Designing an antibody Fv against a HicB-like antitoxin

The target was a HicB-like antitoxin domain-containing protein from Acidobacteriota.

Target sequence (residues written without a prefix): MPKAKKTYSYQINVVPEKEGGYTVLVPSLPGCISYGASVEEAAANAREAIELHLENLAAHKEPIPDGNDSVCIFTTLVQVTPSHV

Starting Fv (heavy chain H: and light chain L:, each numbered sequentially): VH: DVQLQESGPSLVKPSQTLSLTCSVTGDLIRNGNWSWIRKFPGNRLEYMGYVLHNGHLFYNPSLKSRISITRDTSKNQYYLDLNSVTTEDTATYYCANNSNFYWGQGTLVTVSA VL: DIVLTQSPATLSVTPGNSVSLSCRASQSVGNYLHWYQQKSHESPRLLIKAASIRGSGIPSRFSGSGSGTDFTLSINSVETEDFGMYFCQQEYRRQMTFGGGTKLEIK

The two are predicted to dock like this:
Amino acid sequence: MPKAKKTYSYQINVVPEKEGGYTVLVPSLPGCISYGASVEEAAANAREAIELHLENLAAHKEPIPDGNDSVCIFTTLVQVTPSHV
Amino acid sequence: DVQLQESGPSLVKPSQTLSLTCSVTGDLIRNGNWSWIRKFPGNRLEYMGYVLHNGHLFYNPSLKSRISITRDTSKNQYYLDLNSVTTEDTATYYCANNSNFYWGQGTLVTVSA
Amino acid sequence: DIVLTQSPATLSVTPGNSVSLSCRASQSVGNYLHWYQQKSHESPRLLIKAASIRGSGIPSRFSGSGSGTDFTLSINSVETEDFGMYFCQQEYRRQMTFGGGTKLEIK
């Protein structure tokens, strides 16, 4: 019976910084942080950072959190300028 | 097994630049996030800044005009430069790995005339 | 800036007794709160990550609890090697900050 491919899903929180750009937090991976100038760049950098973090945990024989069995959640802020407030 | 070791001068005169090196073994610095942290007399800790795996930098705003963090991935080293030091910069300086929470031994730097 | 306030500043305890150390954040940090121990002449050592996860090799007498703004490090049956400084640190914002520390000393 072939094993299903093991895919890890990790929630990220993309937080705008007042100085510009976006910090990415990974709630289930303490110490895994990333940054990008745009939301798209921040998310791409976060994927790379998560992959490296998991490789680092494995190399040091530390437990790899199974992430969250729930869906991946992309969390961000959207700034709006309403036409009449 | 990751080991971090700080090196540099233990005494720096006011107005000079404090320059420290962190040598990393057991991991590649391009694969992680690496910090400088200092501990003042009186046990107050301060995150000075860090460099991310992709080379992106963060500097503590209180130090932003004076701090520079760089790395040399071929030597597996990263560096701290702190310009225009005063006696208030006297502290034990640590390099650290953000991903595994490993710290170097620390090096005491005294700023004194 | 997220300010972390640790209390008490100094805690005197007889070995064998249990203690709790407090860290309060000026705004919510979720569970992005870590605890370190630093003994004299040593580097800080991670005790607890993400509010409640013991670091590798940390004795089970250490435990962490809390979320948001109020966090507790508990040490059951304090041993003589436990005396030293304890710091909390938040990783919620890119500007990471430390608490002022709690000194655990023999009574």

All structures and binding outcomes here were computed rather than measured.

Round 1. Under H:L52K and L:R94K, the predicted interface became far weaker than the starting design's. H:L52 had rested against I33, S34 and Y35, and L:R94 against E17, T23 and Y35. The variant could not be placed reliably, so its contacts were unknown. A charge beside the nonpolar I33 may have been costly, but either mutation could have been responsible.

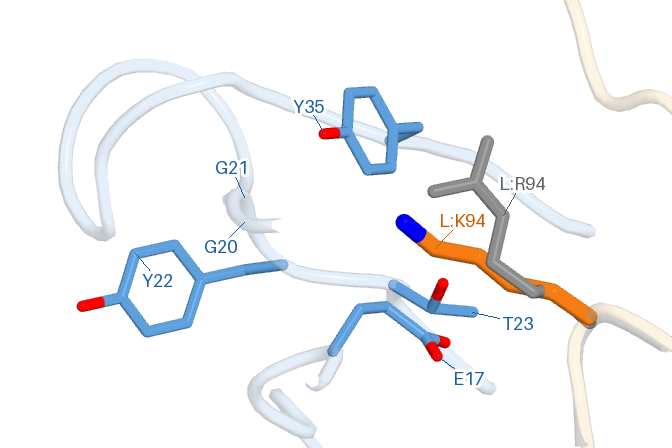
L:R94K, with the variant laid onto the earlier pose, near E17, T23 and Y35 (old side chain gray, new orange, target residues blue). The close-ups each come from a single predicted structure, whose polar contacts are dashed; the discussion ignores those that don't recur across predictions.

Round 2. When H:Y102K was modeled, the complex was about as stable as before. The tyrosine had only grazed H60 and E62, and the lysine found no lasting partner, even in the oppositely charged E62. The position appeared peripheral, and the starting design remained the current lead.

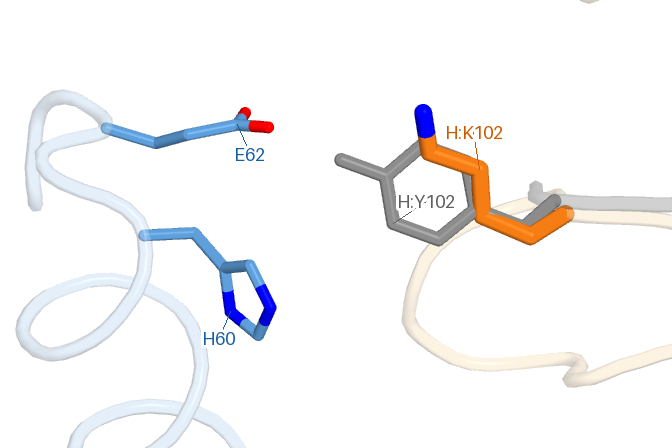
H:Y102K with target H60 and E62.

Round 3. The H:S99T and H:N100F variant's predicted engagement remained roughly steady, and it was not kept. Threonine settled against target H53, which serine had only brushed. Phenylalanine exchanged a hydrogen bond to N56 for packing along N56, L57, H60 and E62, while H:D27 also lost its bond to N56. The gains and losses may have cancelled.

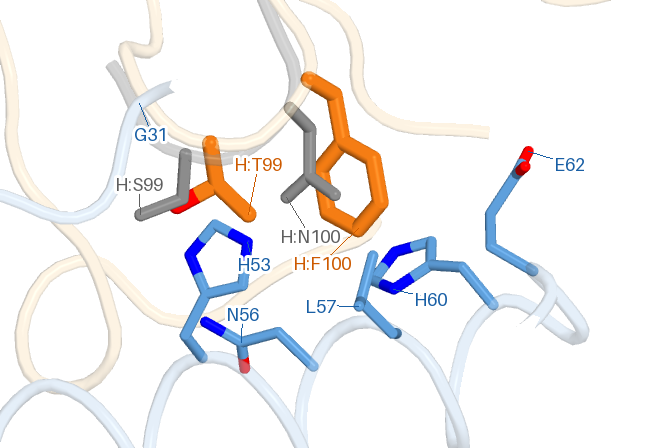
H:S99T and H:N100F with target H53, N56, L57, H60 and E62.

Round 4. Predicted binding by the H:H53R and L:E91I variant trailed that of the current lead by a wide margin. H:H53 had lain against the helical residues E48, A49 and L52, while L:E91 had touched I33 and hydrogen-bonded to the G31 backbone. An isoleucine side chain cannot make that bond, but without a reliable placement the cause stayed uncertain.

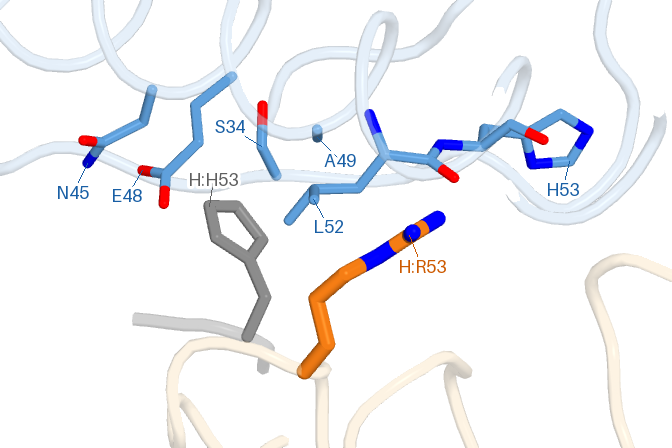
H:H53R with target E48, A49 and L52.

Round 5. The modeled grip of the H:N98Q and H:N100T variant neither tightened nor loosened appreciably, so the current lead stood. Position H:98 skimmed G31 and I33 with either side chain. Threonine gave up the hydrogen bond to N56, a loss perhaps offset by new bonds from H:H53 to S34 and from H:S99 to target H53.

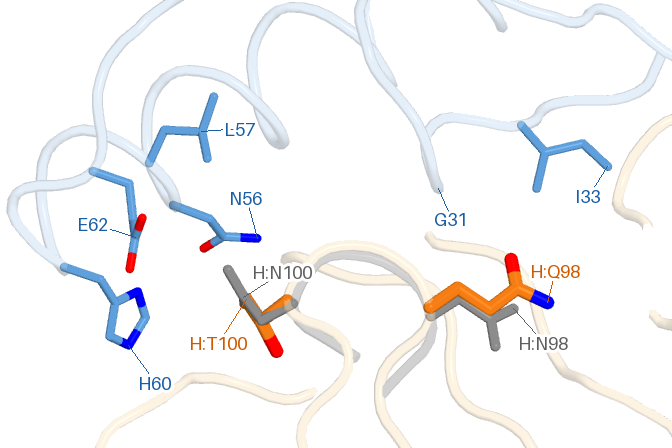
H:N98Q and H:N100T with target G31, I33, N56 and H60.

Round 6. The computed interaction made by the H:G32L and H:L57T variant gained strength, and it became the current lead. Leucine reached N56, where glycine had no side chain to offer, and H:D27 gained a hydrogen bond to H60. Position H:57 made no lasting contact before or after. That made leucine the likelier contributor, although it was not tested alone.

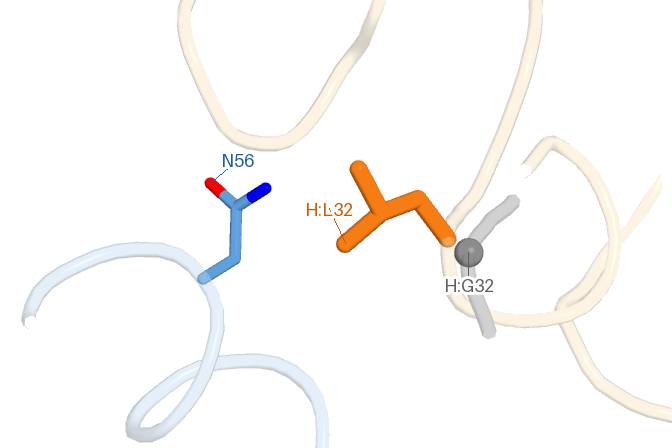
H:G32L with target N56.

Round 7. Under H:D27Q and H:L52F, the predicted interface became weaker. Glutamine lost the aspartate's hydrogen bonds to N56 and H60. Phenylalanine lay against S34 and Y35, whereas leucine had covered I33 and S34, and neighboring H:H53 lost its bonds to S34 and the N45 backbone. Lost polar contacts, added bulk or both could have been responsible.

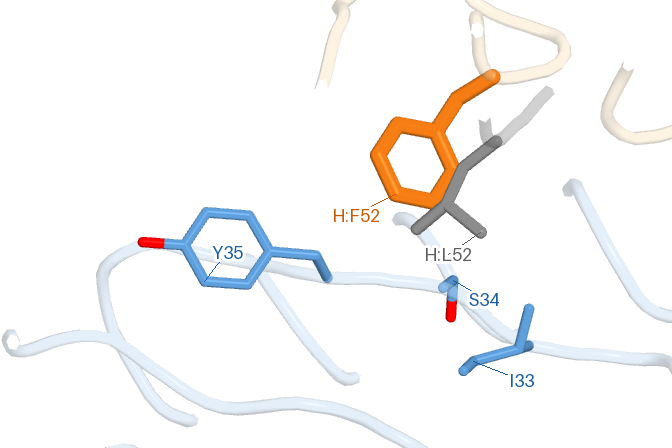
H:L52F with target I33, S34 and Y35.

Round 8. When H:N33Y, H:N100Q and H:F101I were modeled, the complex was greatly destabilized. Tyrosine touched I33 but lacked the asparagine's hydrogen bond to its backbone. The bond from H:N100 to N56 and the contact of H:F101 with P30 also disappeared, so the damage could not be assigned to one mutation.

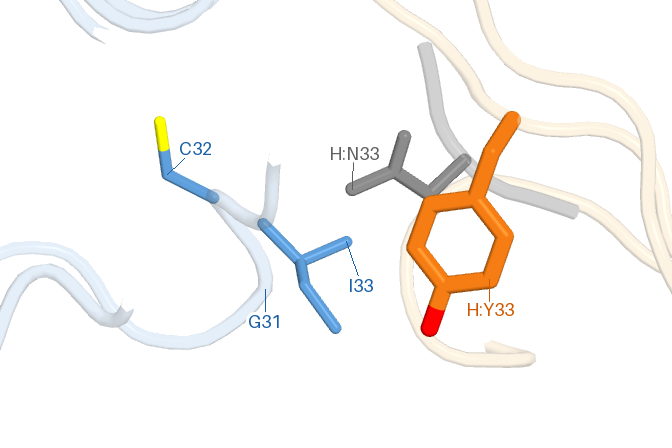
H:N33Y with target G31, C32 and I33.

Round 9. The H:N33I and L:H34L variant's predicted engagement faded. Isoleucine replaced the hydrogen bond to the I33 backbone with simple packing, and leucine lost the histidine's faint contact with P30. Covering a backbone polar group without supplying a partner is generally costly, which may have mattered both here and in round 8.

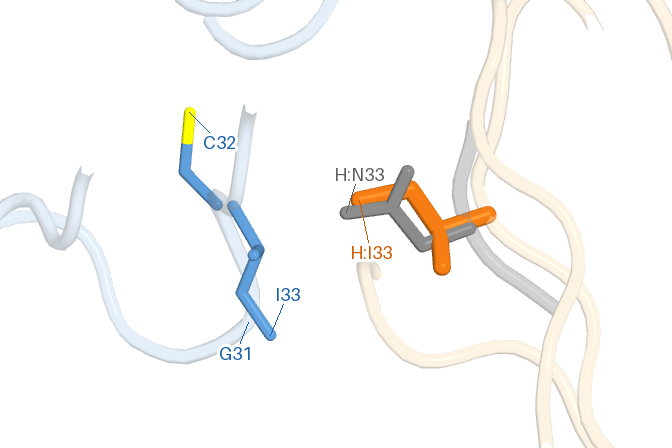
H:N33I with target G31, C32 and I33.

Round 10. Predicted binding by the H:S99N variant surpassed that of the current lead, and this lone mutation was carried forward. Serine had only brushed P30, G31 and target H53, whereas the longer asparagine hydrogen-bonded to that histidine. H:N100 also gained a bond to E62. Serine had reached the same histidine in round 5 without a net gain, so the amide's geometry or its effect on neighbors probably mattered too.

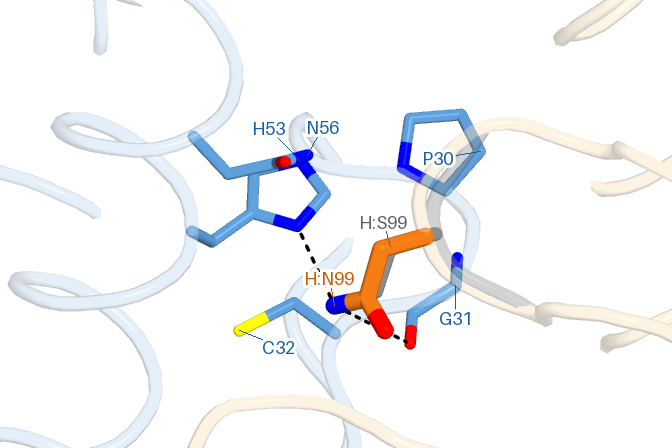
H:S99N with target P30, G31 and H53.

Round 11. The modeled grip of the H:L52R and L:Y92P variant loosened sharply. Arginine traded leucine's packing against I33 and S34 for a bond to the I33 backbone, while H:H53 lost contact with A49 and H:H56 with Y35. Proline, like the tyrosine before it, made only glancing contacts. As in round 1, a long, charged residue at H:52 may have fitted poorly.

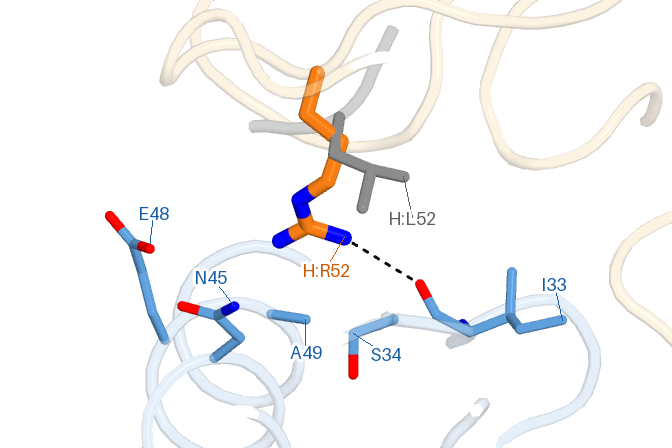
H:L52R, with the old binder laid onto the new pose, near target I33 and S34.

Round 12. The computed interaction made by the H:N54Y and H:N99R variant lost strength against the current lead. Tyrosine bonded to the Y35 backbone and met N45, both only grazed before. Arginine exchanged the hydrogen bond to target H53 for packing along that helix, a bond to N56 and a salt bridge with E62. These gains did not explain the decline, though lost links from H:L52 to I33 and H:N100 to N56 may have contributed.

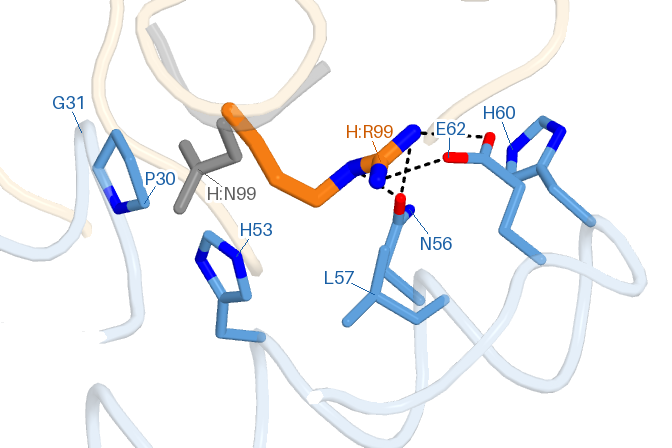
H:N99R with target H53, N56, L57 and E62.

Round 13. Under H:N54T, H:H56Y and L:N31Q, the predicted interface became stronger, and all three mutations joined the current lead. Threonine turned a glancing contact with N45 into packing. Tyrosine kept the histidine's contact with Y35, perhaps benefiting from a larger aromatic face. Position L:31 stayed out of steady contact, so the heavy-chain pair seemed the likelier source of the gain.

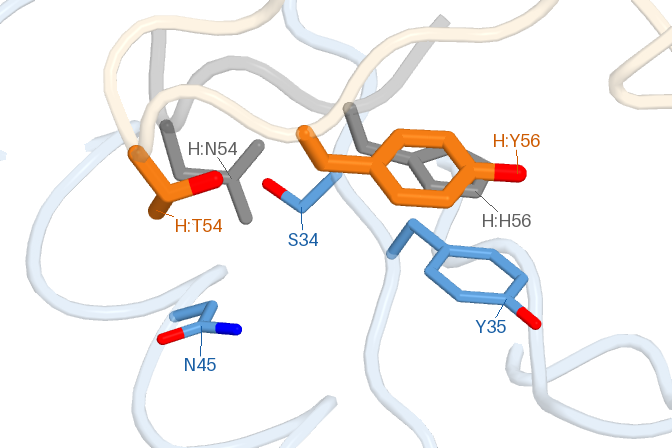
H:N54T and H:H56Y with target S34, Y35 and N45.

Round 14. When H:L52Y, H:T54D and L:Y92R were modeled, the complex was strongly destabilized. Tyrosine added Y35 to leucine's S34 contact, aspartate replaced packing against N45 with a hydrogen bond, and position L:92 shifted from L25 to V15. Elsewhere, H:D27 lost hold of H60 and H:H53 lost a bond to E48, suggesting that the mutations disturbed the wider fit.

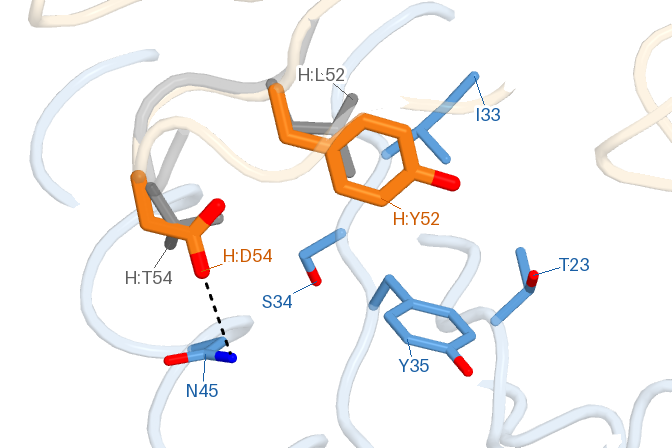
H:L52Y and H:T54D with target S34, Y35 and N45.

Round 15. The H:Y56R and L:R93K variant's predicted engagement diminished. Arginine at H:56 still lay against Y35 and added a hydrogen bond to it. Lysine, however, kept neither L:R93's contact with V15 nor its bond to the P16 backbone. Losing those contacts, or the aromatic ring at H:56, may have outweighed the new bond.

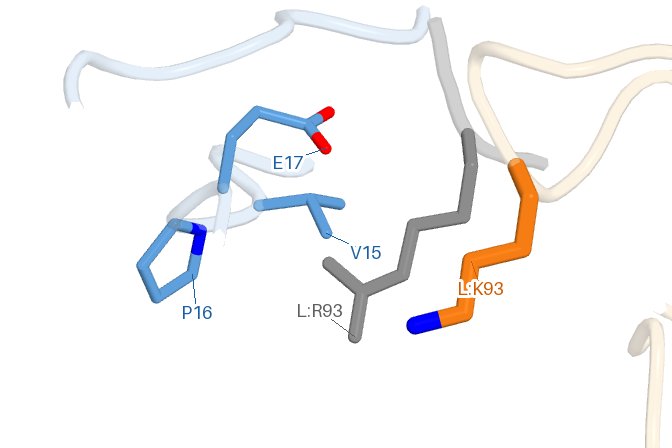
L:R93K with target V15, P16 and E17.

Round 16. Predicted binding by the H:N33V and H:Y56V variant trailed that of the current lead. Valine at H:33 only skimmed G31 and I33, and the backbone hydrogen bond vanished, as it had with tyrosine and isoleucine. Valine at H:56 still met Y35, though with a smaller, nonaromatic side chain. Either change could have hurt.

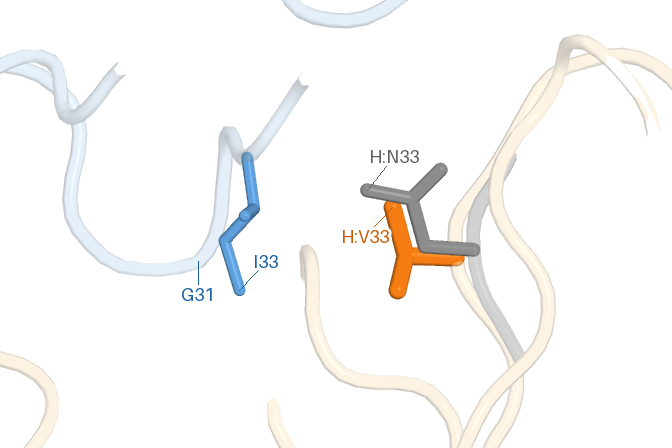
H:N33V with target G31 and I33.

Round 17. The modeled grip of the L:G30L variant was essentially unchanged, and the mutation was not kept. Glycine had made no lasting contact, and leucine only just reached N13. The added side chain probably covered too little of the target to matter.

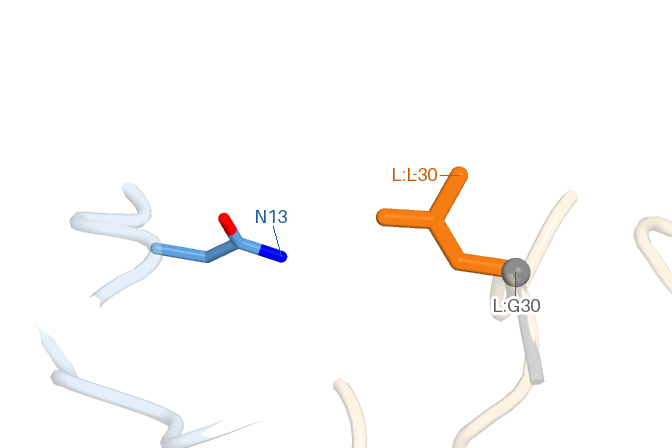
L:G30L with target N13.

Round 18. The computed interaction made by the L:Y32F and L:Q95P variant gained strength over the current lead, and both mutations were kept. Removing the tyrosine hydroxyl cost a hydrogen bond to N13, but the ring now met V26 as well as L25 and P27, a nonpolar patch suited to phenylalanine. Position L:95 had no steady target contact in either form, though proline might have helped by restraining its loop.

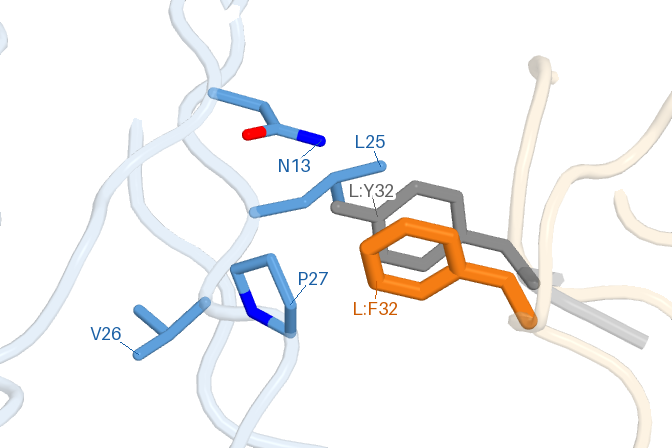
L:Y32F with target N13, L25, V26 and P27.

The round 18 design was the best overall, with predicted binding far better than at the start. It carried H:G32L, H:N54T, H:H56Y, H:L57T, H:S99N, L:N31Q, L:Y32F and L:Q95P.

Final Fv: VH: DVQLQESGPSLVKPSQTLSLTCSVTGDLIRNLNWSWIRKFPGNRLEYMGYVLHTGYTFYNPSLKSRISITRDTSKNQYYLDLNSVTTEDTATYYCANNNNFYWGQGTLVTVSA VL: DIVLTQSPATLSVTPGNSVSLSCRASQSVGQFLHWYQQKSHESPRLLIKAASIRGSGIPSRFSGSGSGTDFTLSINSVETEDFGMYFCQQEYRRPMTFGGGTKLEIK

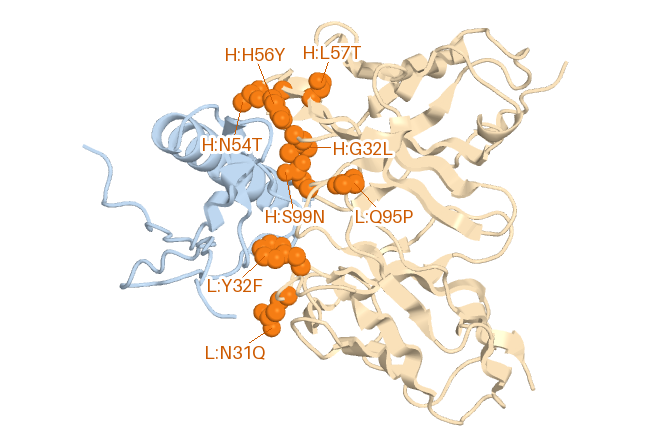
The whole final complex, with the target pale blue, the binder pale orange and side chains that differ from the start as orange spheres.

Against this target, the predictions favored polar partners for the backbone of G31 and I33, supplied by L:E91 and H:N33, and nonpolar or aromatic side chains around them. These were leucine at H:52 against I33 to Y35, tyrosine at H:56 against Y35, phenylalanine at H:101 against P30 and phenylalanine at L:32 against L25 to P27. Arginines at L:93 and L:94 met V15 and E17.

Along the target helix, the predictions favored compact hydrogen-bonding residues: aspartate at H:27 for N56 and H60, and asparagine at H:99 for target H53. Packing came from H:T54 at N45, H:H53 at E48, A49 and L52, and H:L32 at N56. Only H:S99N was shown to help in isolation, so the other preferences remained inferences from combined mutations.

The predictions disfavored every variant that put a charged or aromatic residue at H:52 or replaced H:N33, and they did not reward the peripheral changes at H:102 and L:30. They favored additions that left this core of backbone hydrogen bonds and nearby packing largely intact.